# Mutations in a minibinder against a DUF4468 domain-containing protein

The target was a DUF4468 domain-containing protein from Bacteroidota.

Target sequence: MKTIVIIFTFMMAGILNIKAQTEEESVKKIREMYSQVNSNLSNYELTVREIMGESTEGSIFEGFVSDDYLVLLRCKFYGEMGNIVEEYYFDKGTLFFVFVSNTQYSAPIYDENTQALPAVENRYYFTAEGMIRWVNSEKIKVDNTSDEFKQKAAEIYTELERLRNLYYSEPTDNPVEEGE

Starting binder sequence: MTEEEIEAARRYIEALAERGVPERTLEKMRRQLEEAAASRTFRRKPHIHLAILLAAVRHGGRVKVIVEN

Nothing was measured: every structure and outcome below was a computational prediction.

## R44V, I52G and E68T

The first candidate replaced three binder residues. Loop residue Arg44 had formed a salt bridge with target Glu112, Ile52 in helix 3 had rested against target Val48 and Ile60, and loop residue Glu68 had paired with target Arg49 while contacting Glu50, Met52, Pro171 and Thr172. Checked in silico, the set looked like a large downgrade. The binder could not be placed reliably, perhaps because hydrophobic and charged contacts were removed together. The starting design remained the incumbent.

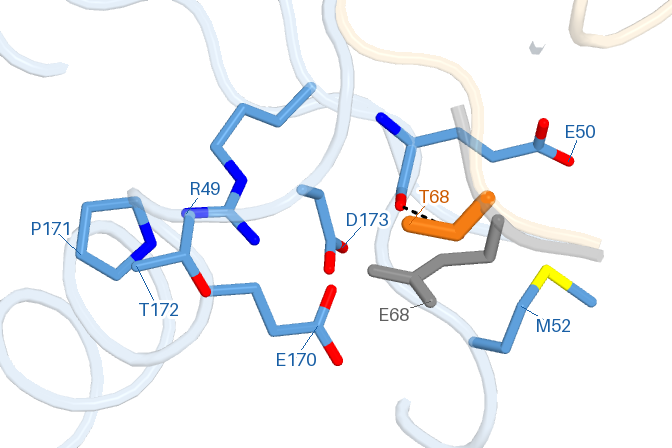
E68T near target Arg49, Glu50, Met52 and Pro171, with the old side chain gray, the new one orange and target residues blue. Dashes in these pictures mark polar contacts in a single prediction; the text follows the consensus of the predictions, so the two can differ.

## H49N

Binder His49, in helix 3, had hydrogen-bonded to target Glu50. The H49N variant's predicted grip was far looser than before, and its position was uncertain. Asparagine can also donate hydrogen bonds, so the reach or ring shape of histidine probably mattered.

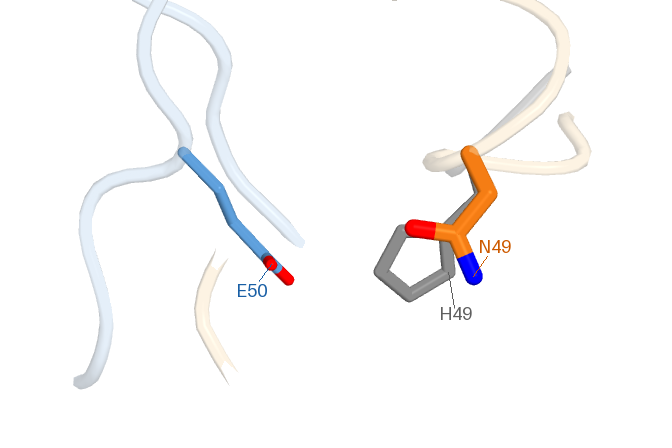
H49N beside target Glu50.

## G61L

Binder Gly61, in the loop before the strand, had made a backbone hydrogen bond with target Ser42. G61L gave a predicted poorer binder than the incumbent, with no dependable placement. The loop may have needed a backbone conformation that glycine adopts more easily than leucine.

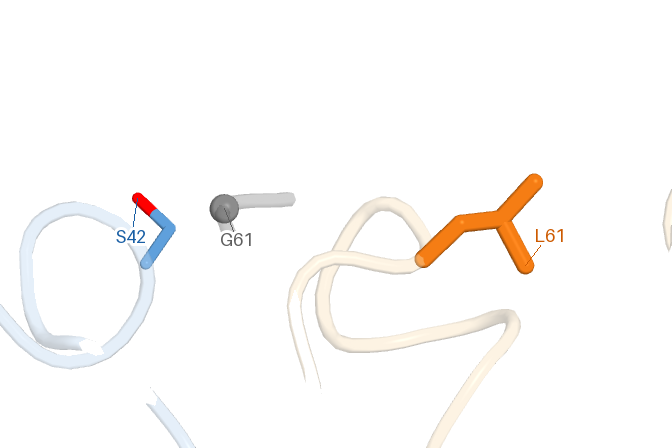
G61L near target Ser42, with the variant laid onto the earlier design's pose.

## V63I, I66Q and N69Y

In the binder's strand, Val63 had touched target Leu46, while Ile66 had lain against target Thr47, Arg49 and Pro171 and shared backbone hydrogen bonds with Val48 and Glu50. The binder's terminal Asn69 had grazed target Asp173. In silico, these mutations looked like a downgrade. No reliable complex emerged; a polar glutamine may have suited position 66 poorly, but its effect was not isolated.

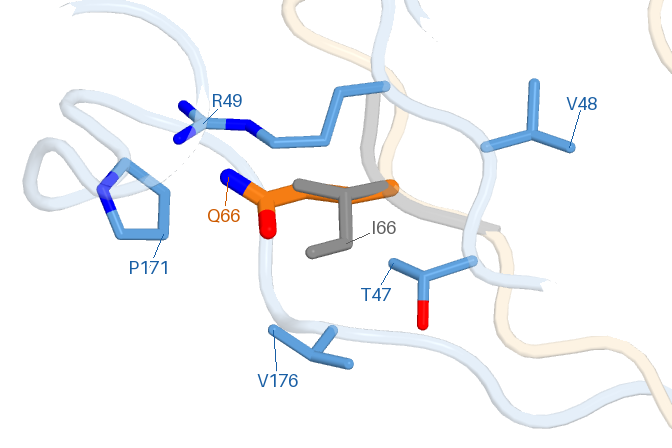
I66Q among target Thr47, Val48, Arg49, Pro171 and Val176.

## R43E

Binder loop residue Arg43 had made no consistent contact with the target. The R43E variant's modelled grip was tighter than before, and it became the incumbent. Glu43 did not engage the target either, and the bond from binder Gly61 to target Ser42 disappeared. The contacts did not explain the gain.

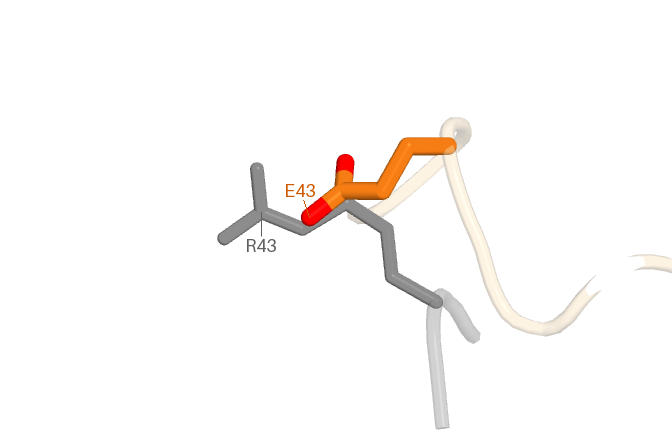
R43E, with the old binder laid onto the new pose and no target residue close enough to draw.

## A55S, I66V and E68P

Binder Ala55, in helix 3, had touched target Val48, and binder Ile66 had met target Thr47, Arg49 and Pro171. Binder Glu68 had formed a salt bridge with target Arg49 and contacted Glu50, Met52 and Thr172. Together, the mutations gave a predicted better binder than the incumbent and were carried forward.

Ser55 added a hydrogen bond to target Glu62. Val66 kept the backbone pairing and touched target Arg49 and Pro175, while Pro68 settled against target Glu50 and Met52. Elsewhere, binder Tyr12, Arg19 and Ile52 reached target Glu178, Val176 and Glu50, respectively. The added hydroxyl and a loop stiffened by proline may have outweighed the lost salt bridge, though no single mutation could be credited.

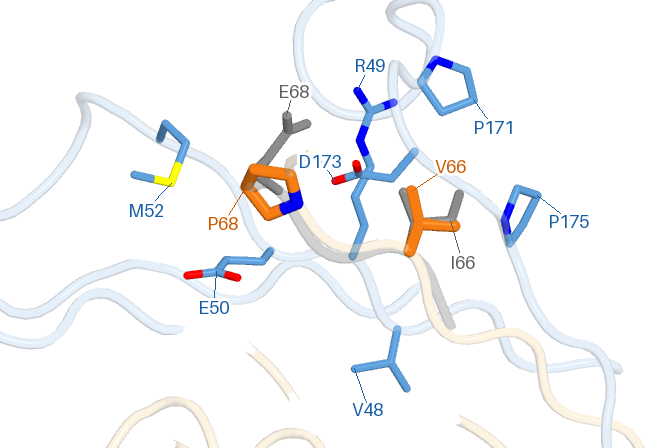
I66V and E68P near target Val48, Arg49, Glu50, Met52 and Pro175.

## V63T

Binder Val63 had touched target Leu46 and now also paired with the backbone of Glu178, in the target's C-terminal tail. Checked in silico, V63T looked like a wash and was not kept. Thr63 preserved both contacts and added another hydrogen bond to that backbone. Its valine-like branched shape probably allowed the exchange.

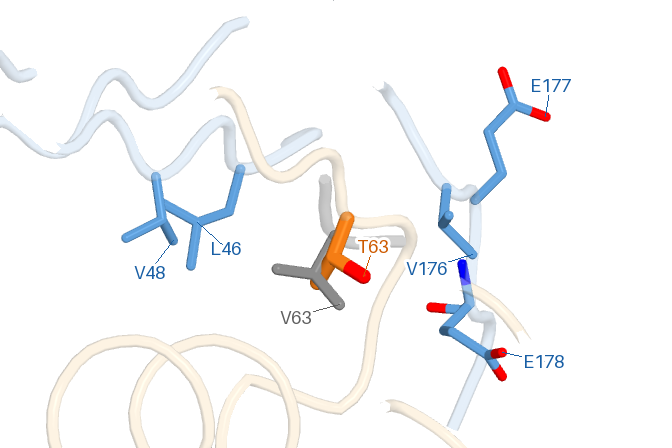
V63T near target Leu46, Val48 and Glu178.

## Y12H, R62F and V67N

Binder Tyr12, in helix 1, had touched target Glu178. In the binder's loops, Arg62 had formed salt bridges with target Glu45 and Glu177 and a backbone bond with Leu46, while Val67 had brushed target Glu50 and Asp173. This candidate's computed grip was much looser than before. It had no trustworthy placement, so the contacts could not show which mutation was responsible.

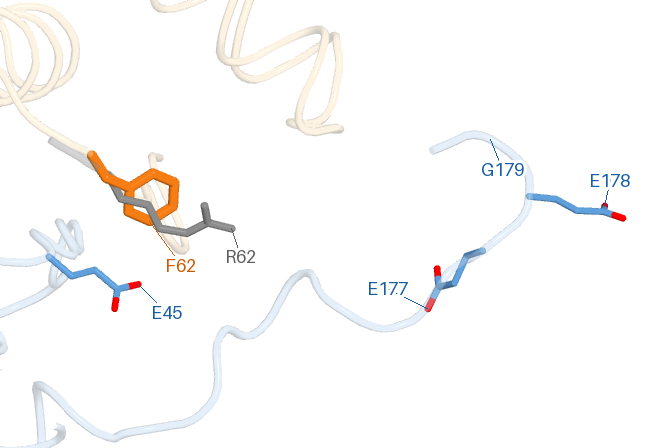
R62F near target Glu45, Glu177, Glu178 and Gly179.

## H49E

In the incumbent, His49 both hydrogen-bonded to target Glu50 and rested against it. H49E was predicted to make a far poorer binder. Glu49 held no lasting target contact, and binder Tyr12, Val63 and Lys64 lost contacts with the target's tail. Repulsion between carboxylates was plausible, although the result with neutral asparagine suggested that losing histidine was costly in itself.

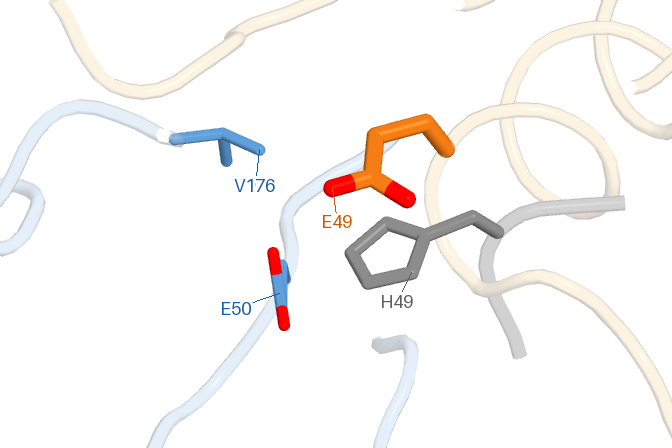
H49E near target Glu50 and Val176.

## A36S

Binder Ala36, in helix 2, had not engaged the target. In silico, A36S looked like a wash, and the incumbent stayed. Ser36 also lay outside the interface, which probably explained the tolerance. Some contacts elsewhere, including those from the binder's strand to target Val176 and Glu177, lapsed without apparent cost.

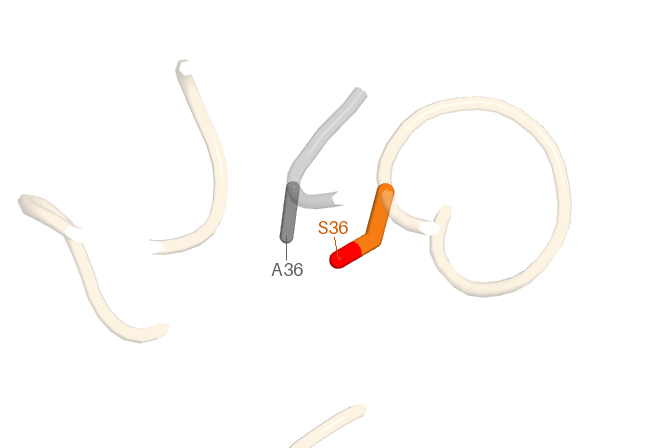
A36S, with no target residue close enough to draw.

## Y12K, H49M and V66R

Binder Tyr12 had touched target Glu178, binder His49 had bonded to target Glu50, and binder Val66 had lain against target Arg49 and Pro175. The variant's predicted grip was far looser than before, with no well-defined binding position. Losing histidine may have sufficed, given the earlier single mutations; an arginine next to target Arg49 could also have been repelled.

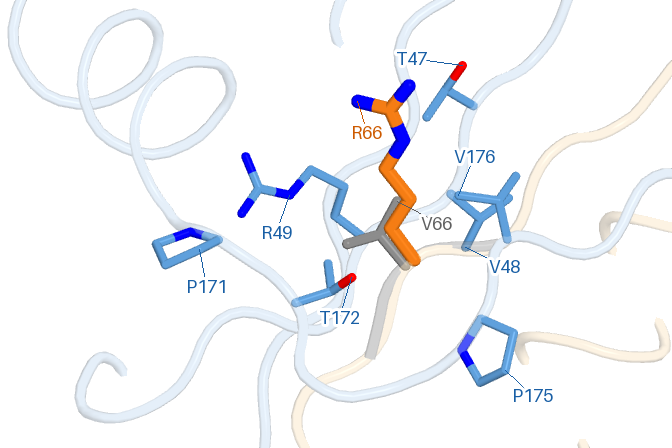
V66R near target Thr47, Arg49, Pro171 and Pro175.

## N69D

The binder's last residue, Asn69, had rested against target Asp173. With N69D, the binder was predicted to be on par with the incumbent, which was retained. Asp69 only skimmed target Asp173 and Asn174. A mobile chain end could probably accommodate the added negative charge.

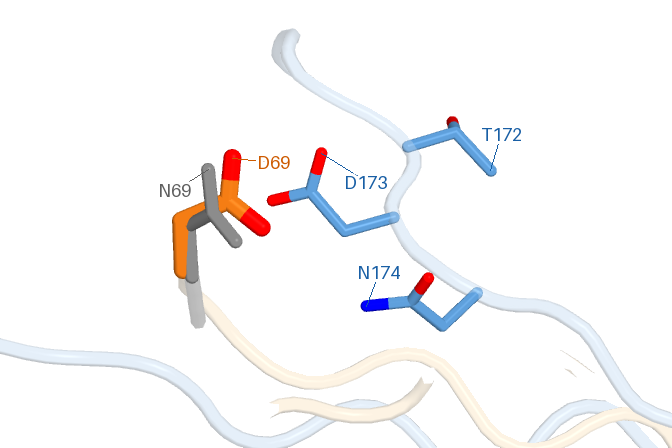
N69D near target Thr172, Asp173 and Asn174.

## R62N

Binder Arg62 had paired its charge with target Glu45 and Glu177. Checked in silico, R62N looked like neither an upgrade nor a downgrade and was not adopted. Asn62 lost the salt bridges but kept the backbone bond to target Leu46, and several other contacts with the target's tail vanished. The backbone therefore seemed more important here than the charge.

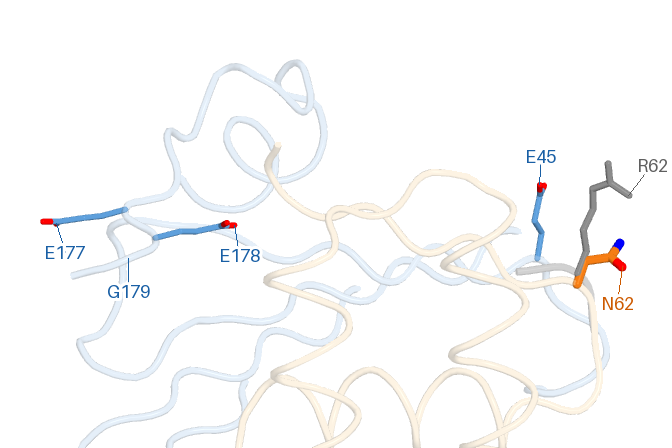
R62N near target Glu45, Glu177, Glu178 and Gly179.

## P46Y, V63Q and P68K

Binder loop residue Pro46 had touched target Tyr78, binder Val63 had met target Leu46 and Glu178, and binder Pro68 had lain against target Glu50 and Met52. The candidate's modelled grip was much looser than before, and its placement was unresolved. Removing two prolines may have slackened the loops, while glutamine lacked the branched shape shared by valine and threonine. These effects could not be separated.

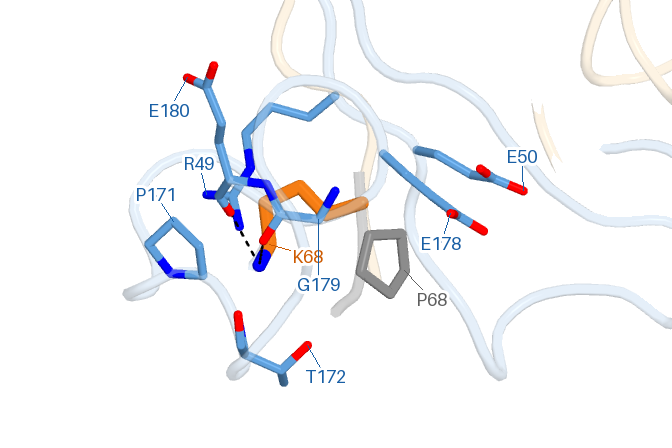
P68K near target Arg49, Glu50, Pro171 and Thr172.

## V66L

Binder Val66 had touched target Arg49 and Pro175 and paired with the backbone of Val48 and Glu50. V66L gave a binder computed to be level with the incumbent, so valine stayed. Leu66 kept the pairing and contacted target Thr47 and Arg49, suggesting that the site accepted aliphatic side chains of different sizes.

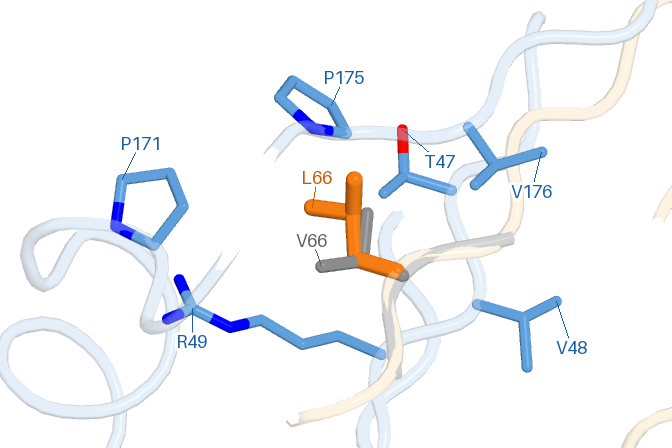
V66L near target Thr47, Val48, Arg49 and Pro175.

## R44K, K45F and K64E

In the binder loop before helix 3, Arg44 had by now only grazed target Ala116, while Lys45 had touched target Thr114 and bonded to the backbone of Asp111. Binder strand residue Lys64 had contacted target Thr47 and formed a salt bridge with Glu177. In silico, the combination looked like an upgrade, and it became the incumbent.

The binder shifted, with Phe45 nestled among target Tyr105, Ile109, Thr114, Gln115 and Ala116. Binder Lys44 brushed target Gln115, and binder Glu64 kept only its backbone bonds to target Leu46 and Val48. Binder Val66 and Val67 gained contacts with target Pro171 and Glu50, respectively, while binder Tyr12, Leu16 and Arg19 left the target's tail. Burial of the aromatic ring was a plausible source of the gain, but K45F was never tested alone.

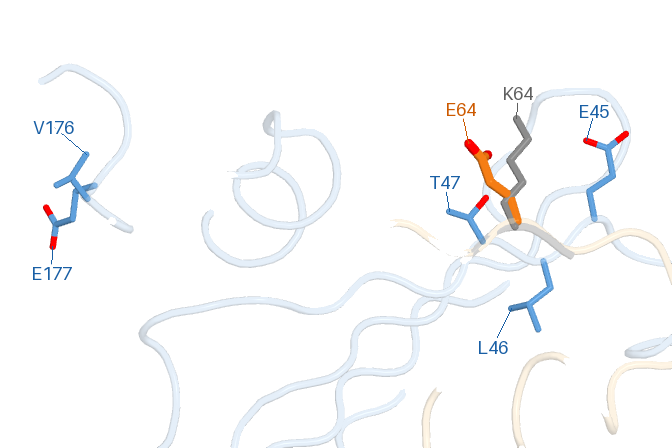
K64E near target Glu45, Leu46, Thr47, Val176 and Glu177.

## F45L, R62K and V66T

Binder Phe45 had occupied the target patch around Tyr105 and Ile109, binder Arg62 had paired with target Glu45, and binder Val66 had touched target Arg49 and Pro171. The variant's predicted grip was far looser than before.

Leu45 stayed on the patch but lost target Gln115, Lys62 kept the salt bridge, and Thr66 lost target Arg49. Binder His49 and Ile52 also stopped resting against target Glu50. Poorer nonpolar packing at position 45 or 66 seemed likelier to be responsible than the conservative change at 62.

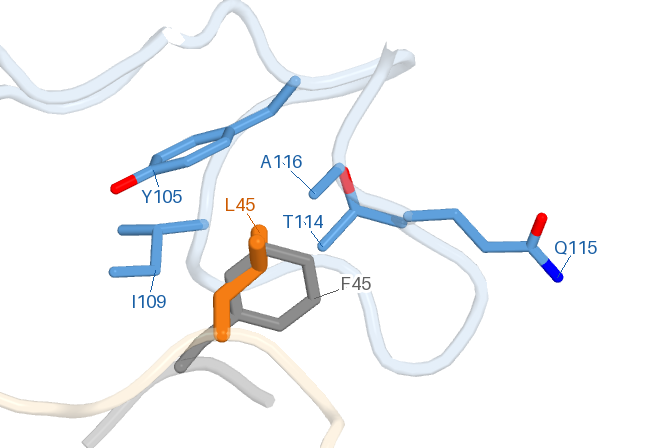
F45L among target Tyr105, Ile109, Thr114, Gln115 and Ala116.

## P22E, Q32R and E64R

Binder Pro22, in a loop, and Gln32, in helix 2, had made no persistent target contacts; binder Glu64 had bonded to target Leu46 and Val48 through its backbone. The mutations gave a predicted far poorer binder than the incumbent.

Arg64 kept those bonds, touched target Thr47 and gained a salt bridge with target Asp173. However, the binder shifted, and its His49 and Val67 no longer lay against target Glu50. That rearrangement may have outweighed the new contacts, or the other two mutations may have disturbed the binder's fold.

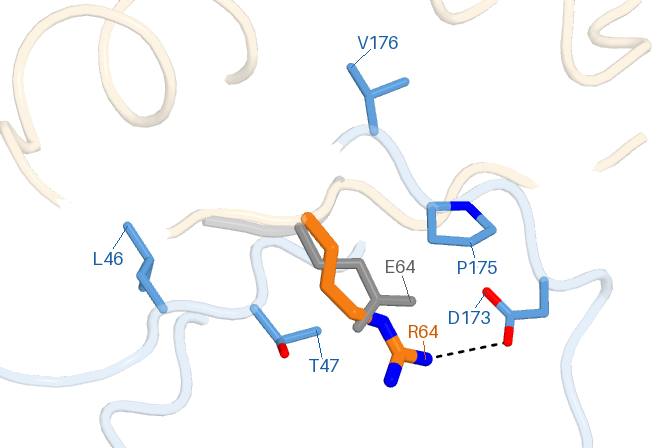
E64R near target Leu46, Thr47 and Asp173.

## The design carrying R43E, R44K, K45F, A55S, K64E, I66V and E68P

The best design combined these seven mutations. It was predicted to bind far better than the start, and its interface was modelled with confidence.

Final binder sequence: MTEEEIEAARRYIEALAERGVPERTLEKMRRQLEEAAASRTFEKFPHIHLAILLSAVRHGGRVEVVVPN

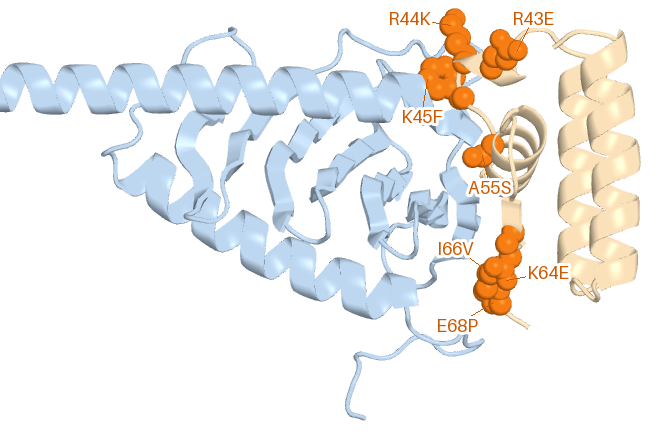
The whole final complex, with the target pale blue, the binder pale orange and side chains that differ from the start as orange spheres.

The predictions favored a binder whose positions 62, 64 and 66 paired backbone to backbone with target Leu46, Val48 and Glu50. Along this stretch, position 63 accepted valine or threonine against target Leu46, position 66 accepted valine or leucine, and position 62 did not require a charge when tested alone.

In binder helix 3, the clearest preference was for histidine at 49, facing target Glu50. Around it, isoleucines at 48 and 52 covered target Ile60 and its neighbors, and a serine at 55 bonded to target Glu62. Just beyond the helix, binder His59, which was never varied, lay against target Ser42, Leu46 and Phe64. An aromatic ring at 45 against the target's Tyr105 loop and a proline at 68 beside target Met52 also appeared favorable, though these, like the serine, arrived only in combinations.

The predictions argued against replacing binder His49 or putting leucine in place of Gly61, and, less directly, against polar or charged side chains at 66. They gave little reason to pursue extra salt bridges or contacts with the target's tail, neither of which consistently tracked predicted binding.